Researcher: The target is a CHASE3 domain-containing protein from Gammaproteobacteria.

Target sequence: MSAPDPAEGRFRRRLNRRMGMHRLGILFSMLFALAGFSYNVWRMEATEQNERVRTASFEILTRLAALEQVLFAAHYDQDPEEGNPRRGWVLVGLIEDLSMLASPEVEARAHRLRATWAADWEAMPEDPAAVQRLEAAIEAVRDETRRLVRSLH

Starting nanobody, numbered sequentially: QVQLVESGGGLVQAGGSLKVSCAASGRSFSTYYMAWFRQAPGKEREFVSGITKTGKAKYADSVKGRFTISRDNTKNTVSLQMDSLKPEDTAVYYCAALKGFGRTVTNPDNYDYWGQGTQVTVSS

Modelled complex:
Amino acid sequence: MSAPDPAEGRFRRRLNRRMGMHRLGILFSMLFALAGFSYNVWRMEATEQNERVRTASFEILTRLAALEQVLFAAHYDQDPEEGNPRRGWVLVGLIEDLSMLASPEVEARAHRLRATWAADWEAMPEDPAAVQRLEAAIEAVRDETRRLVRSLH
Amino acid sequence: QVQLVESGGGLVQAGGSLKVSCAASGRSFSTYYMAWFRQAPGKEREFVSGITKTGKAKYADSVKGRFTISRDNTKNTVSLQMDSLKPEDTAVYYCAALKGFGRTVTNPDNYDYWGQGTQVTVSS
């Protein structure tokens, strides 16, 4: 049995130190990649949520304008076709459904708008006070929806 | 509760002009959608023109650009100025009134009140 070579001992320590540093480098690289991947997944989810809210909010604003057109055609023009209250019922229901995708604050105002419509739809063609209440309810949804959109970054 | 009386019909040469008027009596004229219909012999009554309380006008395609509807809510009158008249415009012209919402204005069955009509004849 030959004695161990001293030069072989130094070679083995150098190789083991290099292998240890290599494994440590791989470990840090894997941890850094995992952190980067987790951040990217989180960022993609936040971006998708904002896009859903933005889309719902634009639809709400469009439907509010359409509802306002029905209100004006009925009250100011006495237009039998464009002042149809059935369109108003469809629009407040759609706004309410879309508001669930927007925010709790928009949803609360959309619920109040539907309640105001239910109370005032029959009187609003002839009653200016009913029109004023409906306009105020529409503006409340519009203002909160605009505030929400601005808050998305 | 609204009575409608047309006037101003007559005979006119092709390319000529004629104005028909509708006088309304009764309450709430200003709340009615007012329209003109016409009926030629052997044909169904057809929509010609209509006007909202605020003066928003609608025209059948066959008369667009030639006819002008107007209303005066203080005098309770609706008028139809007919220019560039053609022989196919020959018909009895009826004034009609509609109140309410969710009704197609071109459907004569939706109108609550009718005048007796005035004859318009366009000779070639």
């Amino acid at each position: 049995m030959s004695a161990p070579d001293p030069a072989e001992g130094r070679f083995r320590r150098r190789l083991n130190r290099r292998m240890g540093m290599h494994r440590l480098g791989i470990l840090f690289s894997m941890l850094f990649a995992l952190a980067g991947f987790s951040y990217n997944v989180w960022r993609m989810e936040a971006t998708e949520q904002n896009e859903r809210v933005r889309t719902a909010s634009f639809e709400i604003l469009t439907r509010l304008a359409a509802l306002e057109q029905v209100l004006f055609a009925a009250h100011y023009d006495q237009d039998p076709e464009e002042g149809n209250p059935r369109r108003g019922w469809v629009l407040v229901g759609l706004i309410e459904d879309l508001s669930m995708l927007a925010s709790p604050e928009v949803e609360a105002r959309a619920h109040r708008l539907r309640a105001t419509w239910a109370a005032d739809w029959e009187a609003m063609p002839e009653d200016p006070a009913a029109v004023q209440r409906l306009e105020a309810a529409i503006e409340a949804v519009r203002d909160e929806t605009r505030r929400l959109v601005r808050s998305l970054h | 509760q609204v009575q409608l009386v047309e006037s101003g019909g007559g005979l006119v040469q092709a390319g000529g002009s004629l104005k028909v008027s509708c006088a309304a009596s009764g309450r709430s004229f200003s709340t009615y959608y007012m329209a003109w219909f016409r009926q030629a012999p052997g044909k169904e009554r057809e929509f010609v023109s209509g006007i909202t309380k605020t003066g928003k006008a609608k025209y059948a395609d066959s008369v667009k650009g030639r006819f002008t509807i107007s209303r005066d809510n203080t005098k309770n009158t609706v008028s139809l100025q007919m220019d560039s008249l053609k022989p196919e415009d020959t018909a009895v012209y009826y004034c009609a009134a509609l109140k309410g919402f969710g009704r197609t204005v071109t459907n004569p069955d939706n109108y609550d009140y009718w005048g007796q009509g005035t004859q318009v004849t366009v000779s070639s």

Modeller: All structures and binding outcomes here are computed, not measured.

Researcher: Can the p.Gly102Val variant, altered in CDR3, out-bind the starting nanobody in the predictions?

Modeller: Yes, it can, and it becomes the working design. Valine keeps glycine's backbone hydrogen bond to target Pro80, rests against that proline and adds a backbone hydrogen bond to target Asn84. Some contacts shift elsewhere, but nonpolar cover for the proline ring probably helps.

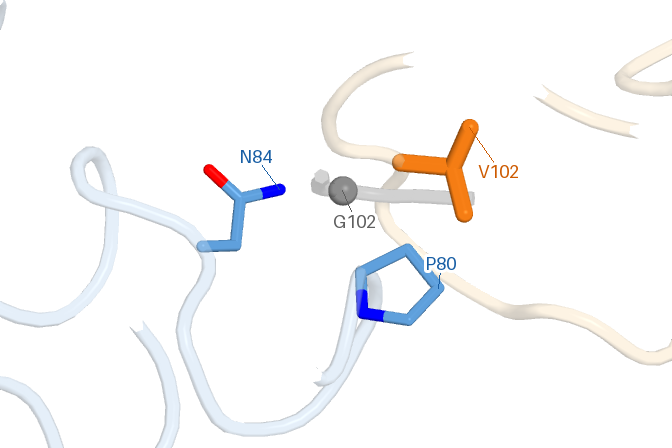
The p.Gly102Val substitution near Pro80 and Asn84, with old side chains gray, new ones orange and target residues blue. Here and below, any dashes link polar atoms that lie close in one sampled model; the discussion ignores those that don't recur across predictions.

Researcher: True or false: p.Leu98Thr with p.Phe101Val, both in CDR3, would boost predicted affinity.

Modeller: False; it falls sharply, with no reliable binding arrangement. Leu98 touches target Pro80, while Phe101 lies against the target's Ala74, Asp79, Pro80, Gly83, Asn84, Pro85 and Pro125. Both replacements remove nonpolar bulk, though this step cannot separate their effects.

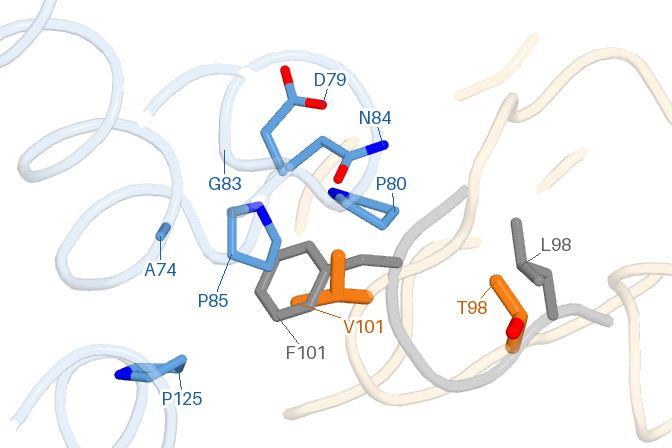
The p.Leu98Thr and p.Phe101Val substitutions, with target residues including Ala74, Pro80, Pro85 and Pro125.

Researcher: What do p.Lys53His and p.Thr54Arg in CDR2 do to the modelled strength of the complex?

Modeller: They weaken it. His53 adds a hydrogen bond to target Gln78. Arg54 touches target Asp77 and Gln78 but loses threonine's hydrogen bond to the Asp77 backbone, which binder Thr52 now makes. The contacts don't clearly explain the decline or single out either substitution.

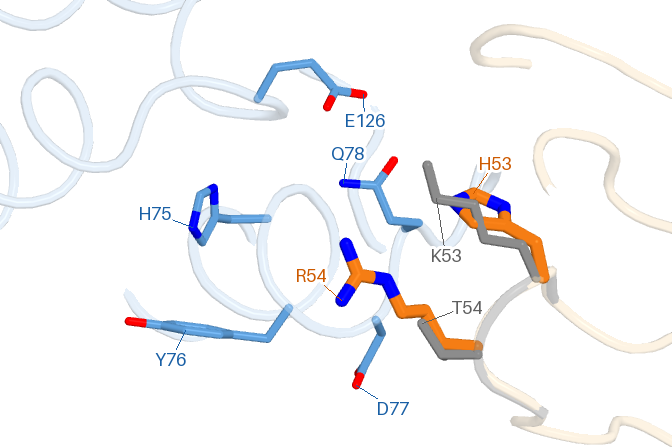
The p.Lys53His and p.Thr54Arg substitutions, with target residues including Asp77, Gln78 and Glu126.

Researcher: Is p.Lys58Arg, in CDR2, expected to out-bind the working design?

Modeller: No, it ties. Lysine forms a salt bridge with target Glu81, and arginine extends that pairing to Asp79 and Glu82. Meanwhile binder Thr104 and Val105 lose contacts with Glu81, which may offset any benefit. We keep lysine.

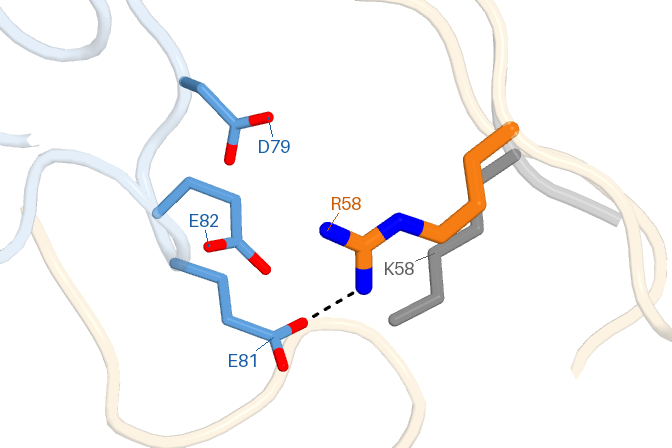
The p.Lys58Arg substitution beside target Asp79, Glu81 and Glu82.

Researcher: True or false: p.Thr52Ile plus p.Lys58Val would raise computed affinity.

Modeller: False; it drops steeply, and the nanobody cannot be placed with confidence. In the working design, Thr52 sits against target Asp79 and Lys58 pairs with target Glu81. Purely nonpolar replacements may suit this acidic loop poorly, but either substitution could be responsible.

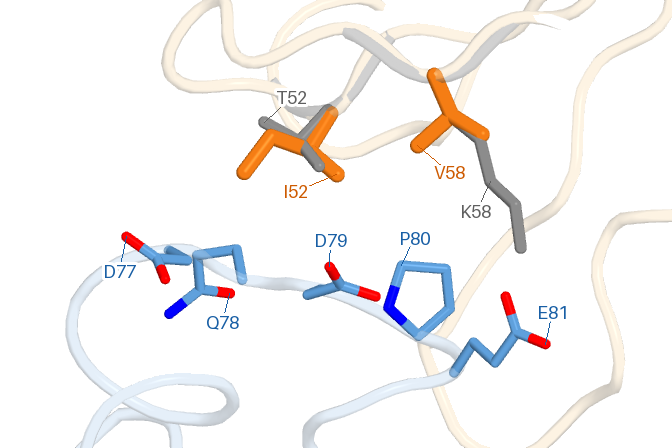
The p.Thr52Ile and p.Lys58Val variant laid onto the earlier design's pose, beside target residues Asp77 through Glu81.

Researcher: What does p.Lys58His do to predicted binding?

Modeller: Nothing notable, so lysine stays. Histidine trades the salt bridge with target Glu81 for a hydrogen bond to target Asp79. That bridge appears dispensable, at least when another polar contact replaces it.

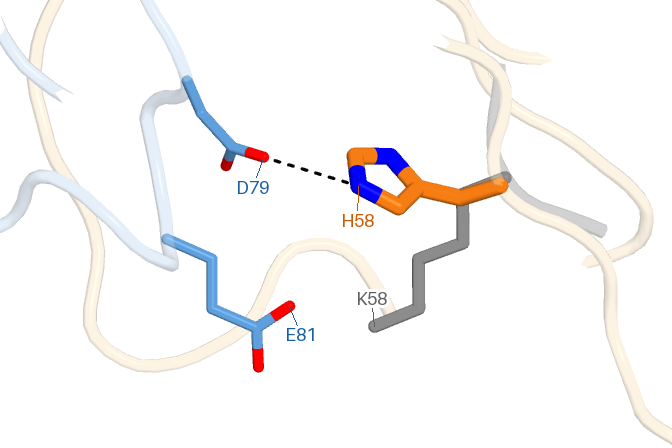
The p.Lys58His substitution beside target Asp79 and Glu81.

Researcher: Can p.Phe101Val alone beat the working design in the model?

Modeller: No, it falls far short, leaving no trustworthy complex. Valine is probably too small to span the target patch around Ala74, Pro80, Pro85 and Pro125 as the aromatic ring does. This substitution is enough to account for the earlier paired loss, leaving the effect of p.Leu98Thr unknown.

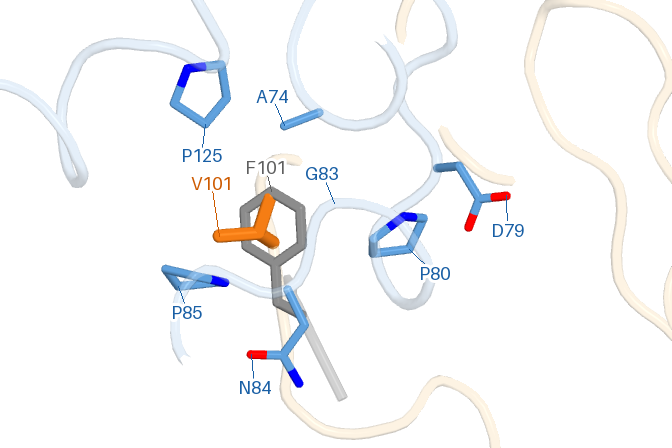
The p.Phe101Val substitution, with target residues including Ala74, Pro80, Pro85 and Pro125.

Researcher: True or false: p.Phe101Trp would increase predicted affinity.

Modeller: True, it goes up, and we carry tryptophan forward. It covers the same target patch, except for Asp79. With no new partners, the gain plausibly comes from a broader ring fitting against the prolines and Gly83, which also fits valine's poor showing.

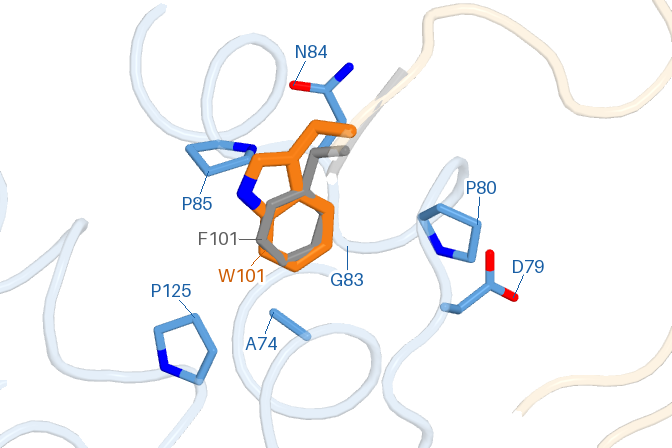
The p.Phe101Trp substitution, with target residues including Pro80, Gly83, Pro85 and Pro125.

Researcher: What does p.Tyr33Arg, in CDR1, do to the computed complex?

Modeller: It weakens it greatly, and no dependable pose emerges. Tyrosine lies against target Pro80, and aromatic faces make good partners for proline. A flexible, charged arginine presumably cannot supply that surface, even with acidic target residues nearby.

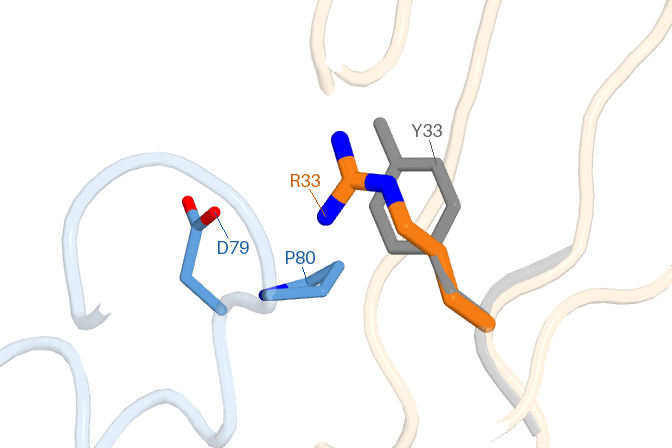
The p.Tyr33Arg variant laid onto the earlier design's pose, near target Asp79 and Pro80.

Researcher: Can p.Thr104Val, in CDR3, improve on the working design's predicted binding?

Modeller: No, it ties, and threonine stays. Both residues only graze target Glu81. Threonine's hydrogen bond to that glutamate is already absent since Trp101 came in, so replacing its hydroxyl with a methyl probably costs little.

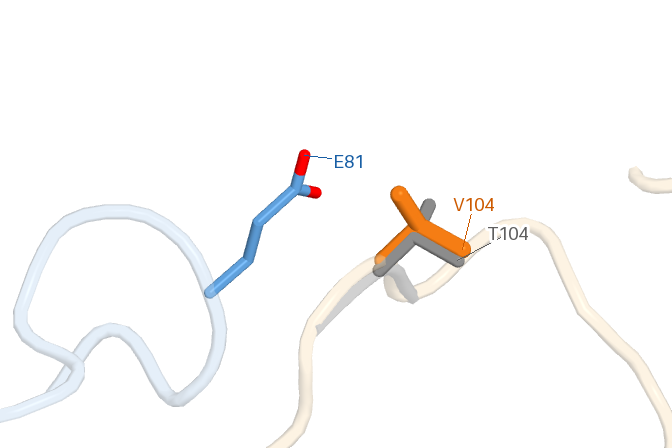
The p.Thr104Val substitution near target Glu81.

Researcher: True or false: p.Thr104Tyr would lift modelled affinity.

Modeller: False; it stays level. Even this much larger side chain merely brushes target Glu81. The position seems too peripheral for added bulk to matter, and we retain threonine.

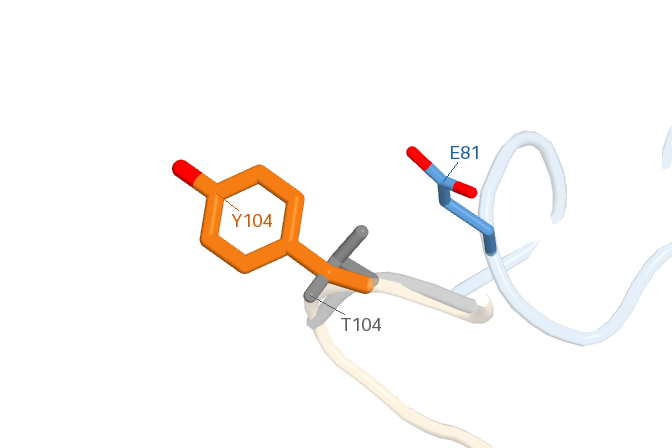
The p.Thr104Tyr substitution near target Glu81.

Researcher: What is p.Leu98Asp expected to do to the strength of the complex?

Modeller: Weaken it severely, with no credible docking left. Leucine gives target Pro80 a nonpolar neighbour. Aspartate shortens that side chain and brings negative charge toward an already acidic loop, and both changes are probably costly.

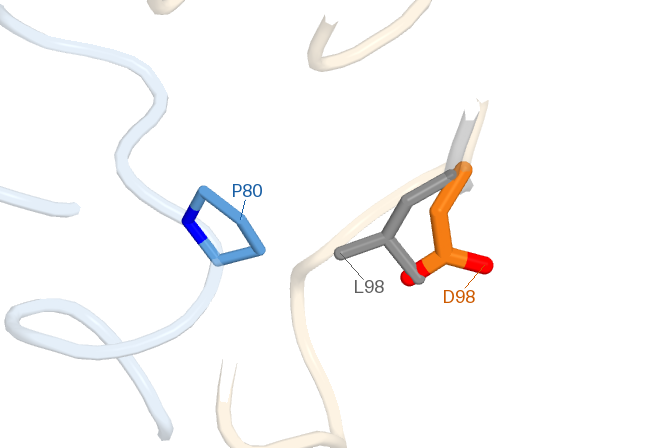
The p.Leu98Asp variant laid onto the earlier design's pose, near target Pro80.

Researcher: Can the p.Val102Ser variant out-bind the working design in the predictions?

Modeller: No, it does far worse, and its placement is uncertain. Serine could in principle keep the backbone bonds to target Pro80 and Asn84, but lacks valine's nonpolar surface. Glycine lacks it too and is tolerated, so lost packing is an incomplete explanation. A poorly satisfied hydroxyl or an altered loop shape might contribute.

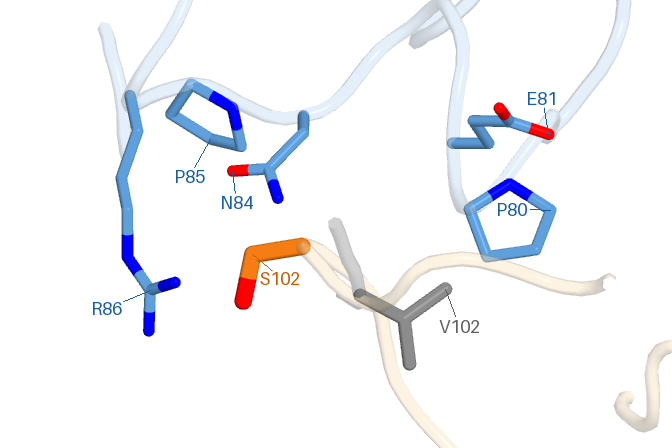
The p.Val102Ser variant laid onto the earlier design's pose, with target residues including Pro80 and Asn84.

Researcher: True or false: p.Arg103Ser, in CDR3, would boost computed affinity.

Modeller: False; it is essentially unchanged, so arginine stays. Arginine makes only glancing contact with target Glu81 and Asn84, and serine skims those and Arg87. Binder Thr104 regains its hydrogen bond to Glu81 without evident benefit.

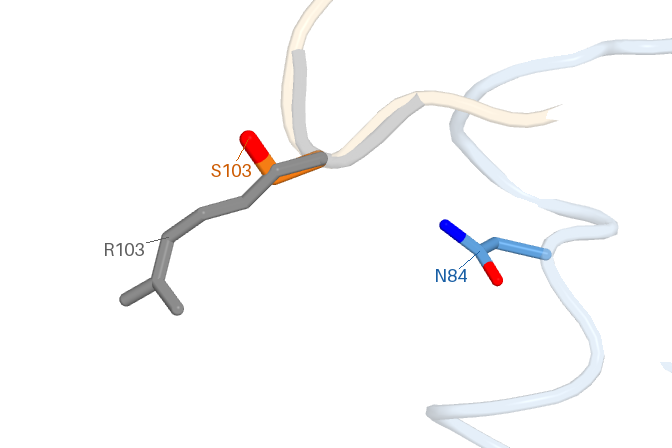
The p.Arg103Ser substitution near target Asn84.

Researcher: What do p.Thr54Val and p.Arg103Asp together do to predicted binding?

Modeller: They strengthen it, and both enter the working design. Val54 gives up threonine's hydrogen bond to the target's Asp77 backbone but stays against Asp77 and Gln78. Asp103 only skirts target Glu81, Asn84 and Arg87, while binder Val102 gains contact with Glu81. Valine may fit better, or aspartate may suit the nearby arginine; this step cannot tell which.

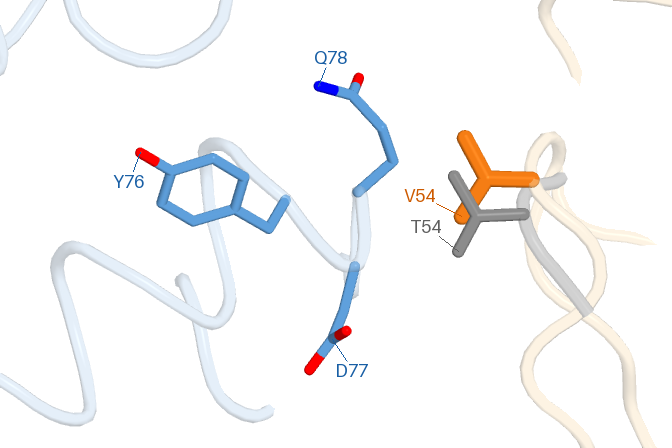
The p.Thr54Val substitution beside target Tyr76, Asp77 and Gln78.

Researcher: Can p.Asp103Ser out-bind that design in the model?

Modeller: No, it ties, and aspartate stays. Serine makes the same faint contacts with the target. Since serine matches arginine earlier and aspartate here, charge at this position seems unimportant, pointing indirectly to Val54 as the source of the preceding gain.

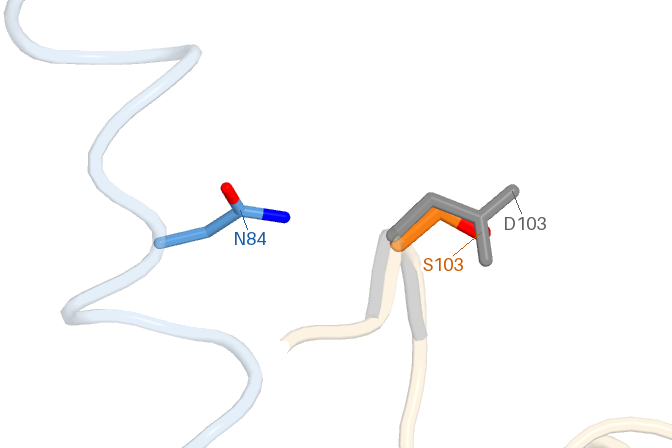
The p.Asp103Ser substitution near target Asn84.

Researcher: Which design comes out best overall?

Modeller: The one carrying p.Thr54Val, p.Phe101Trp, p.Val102 from the opening p.Gly102Val step, and p.Arg103Asp. It has a confidently modelled interface and is predicted to bind far better than the start.

Final sequence: QVQLVESGGGLVQAGGSLKVSCAASGRSFSTYYMAWFRQAPGKEREFVSGITKVGKAKYADSVKGRFTISRDNTKNTVSLQMDSLKPEDTAVYYCAALKGWVDTVTNPDNYDYWGQGTQVTVSS

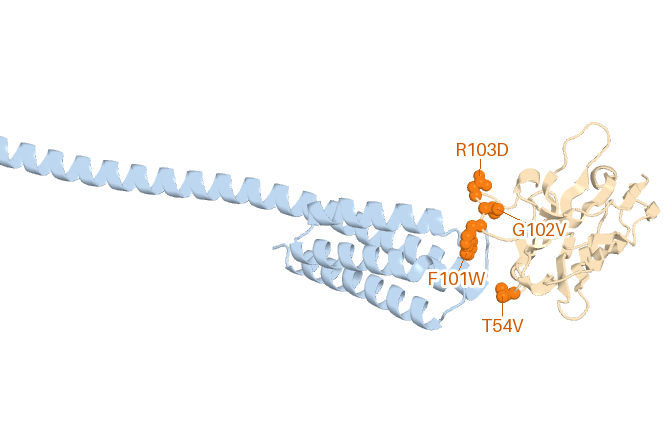
The whole final complex, with the target pale blue, the binder pale orange and side chains that differ from the start as orange spheres.

Researcher: What does this target want from a binder?

Modeller: The predictions favor nonpolar cover around target Pro80: an aromatic at binder position 33, leucine at 98 and valine at 102, whose backbone also bonds to the target loop. Position 101 does best with a large aromatic, tryptophan, reaching target Ala74, Pro85 and Pro125.

Around that core, they favor mostly polar CDR2 partners. Binder Thr52 bonds to the target's Asp77 backbone, Lys53 pairs with Glu126, Lys56 with Asp77 and Asp79, and Lys58 with Glu81. Position 58 also accepts arginine or histidine, valine appears to suit 54, and 103 and 104 tolerate varied side chains.

They disfavor shrinking 101, putting arginine at 33, aspartate at 98 or serine at 102, making 52 and 58 nonpolar together, and combining histidine at 53 with arginine at 54.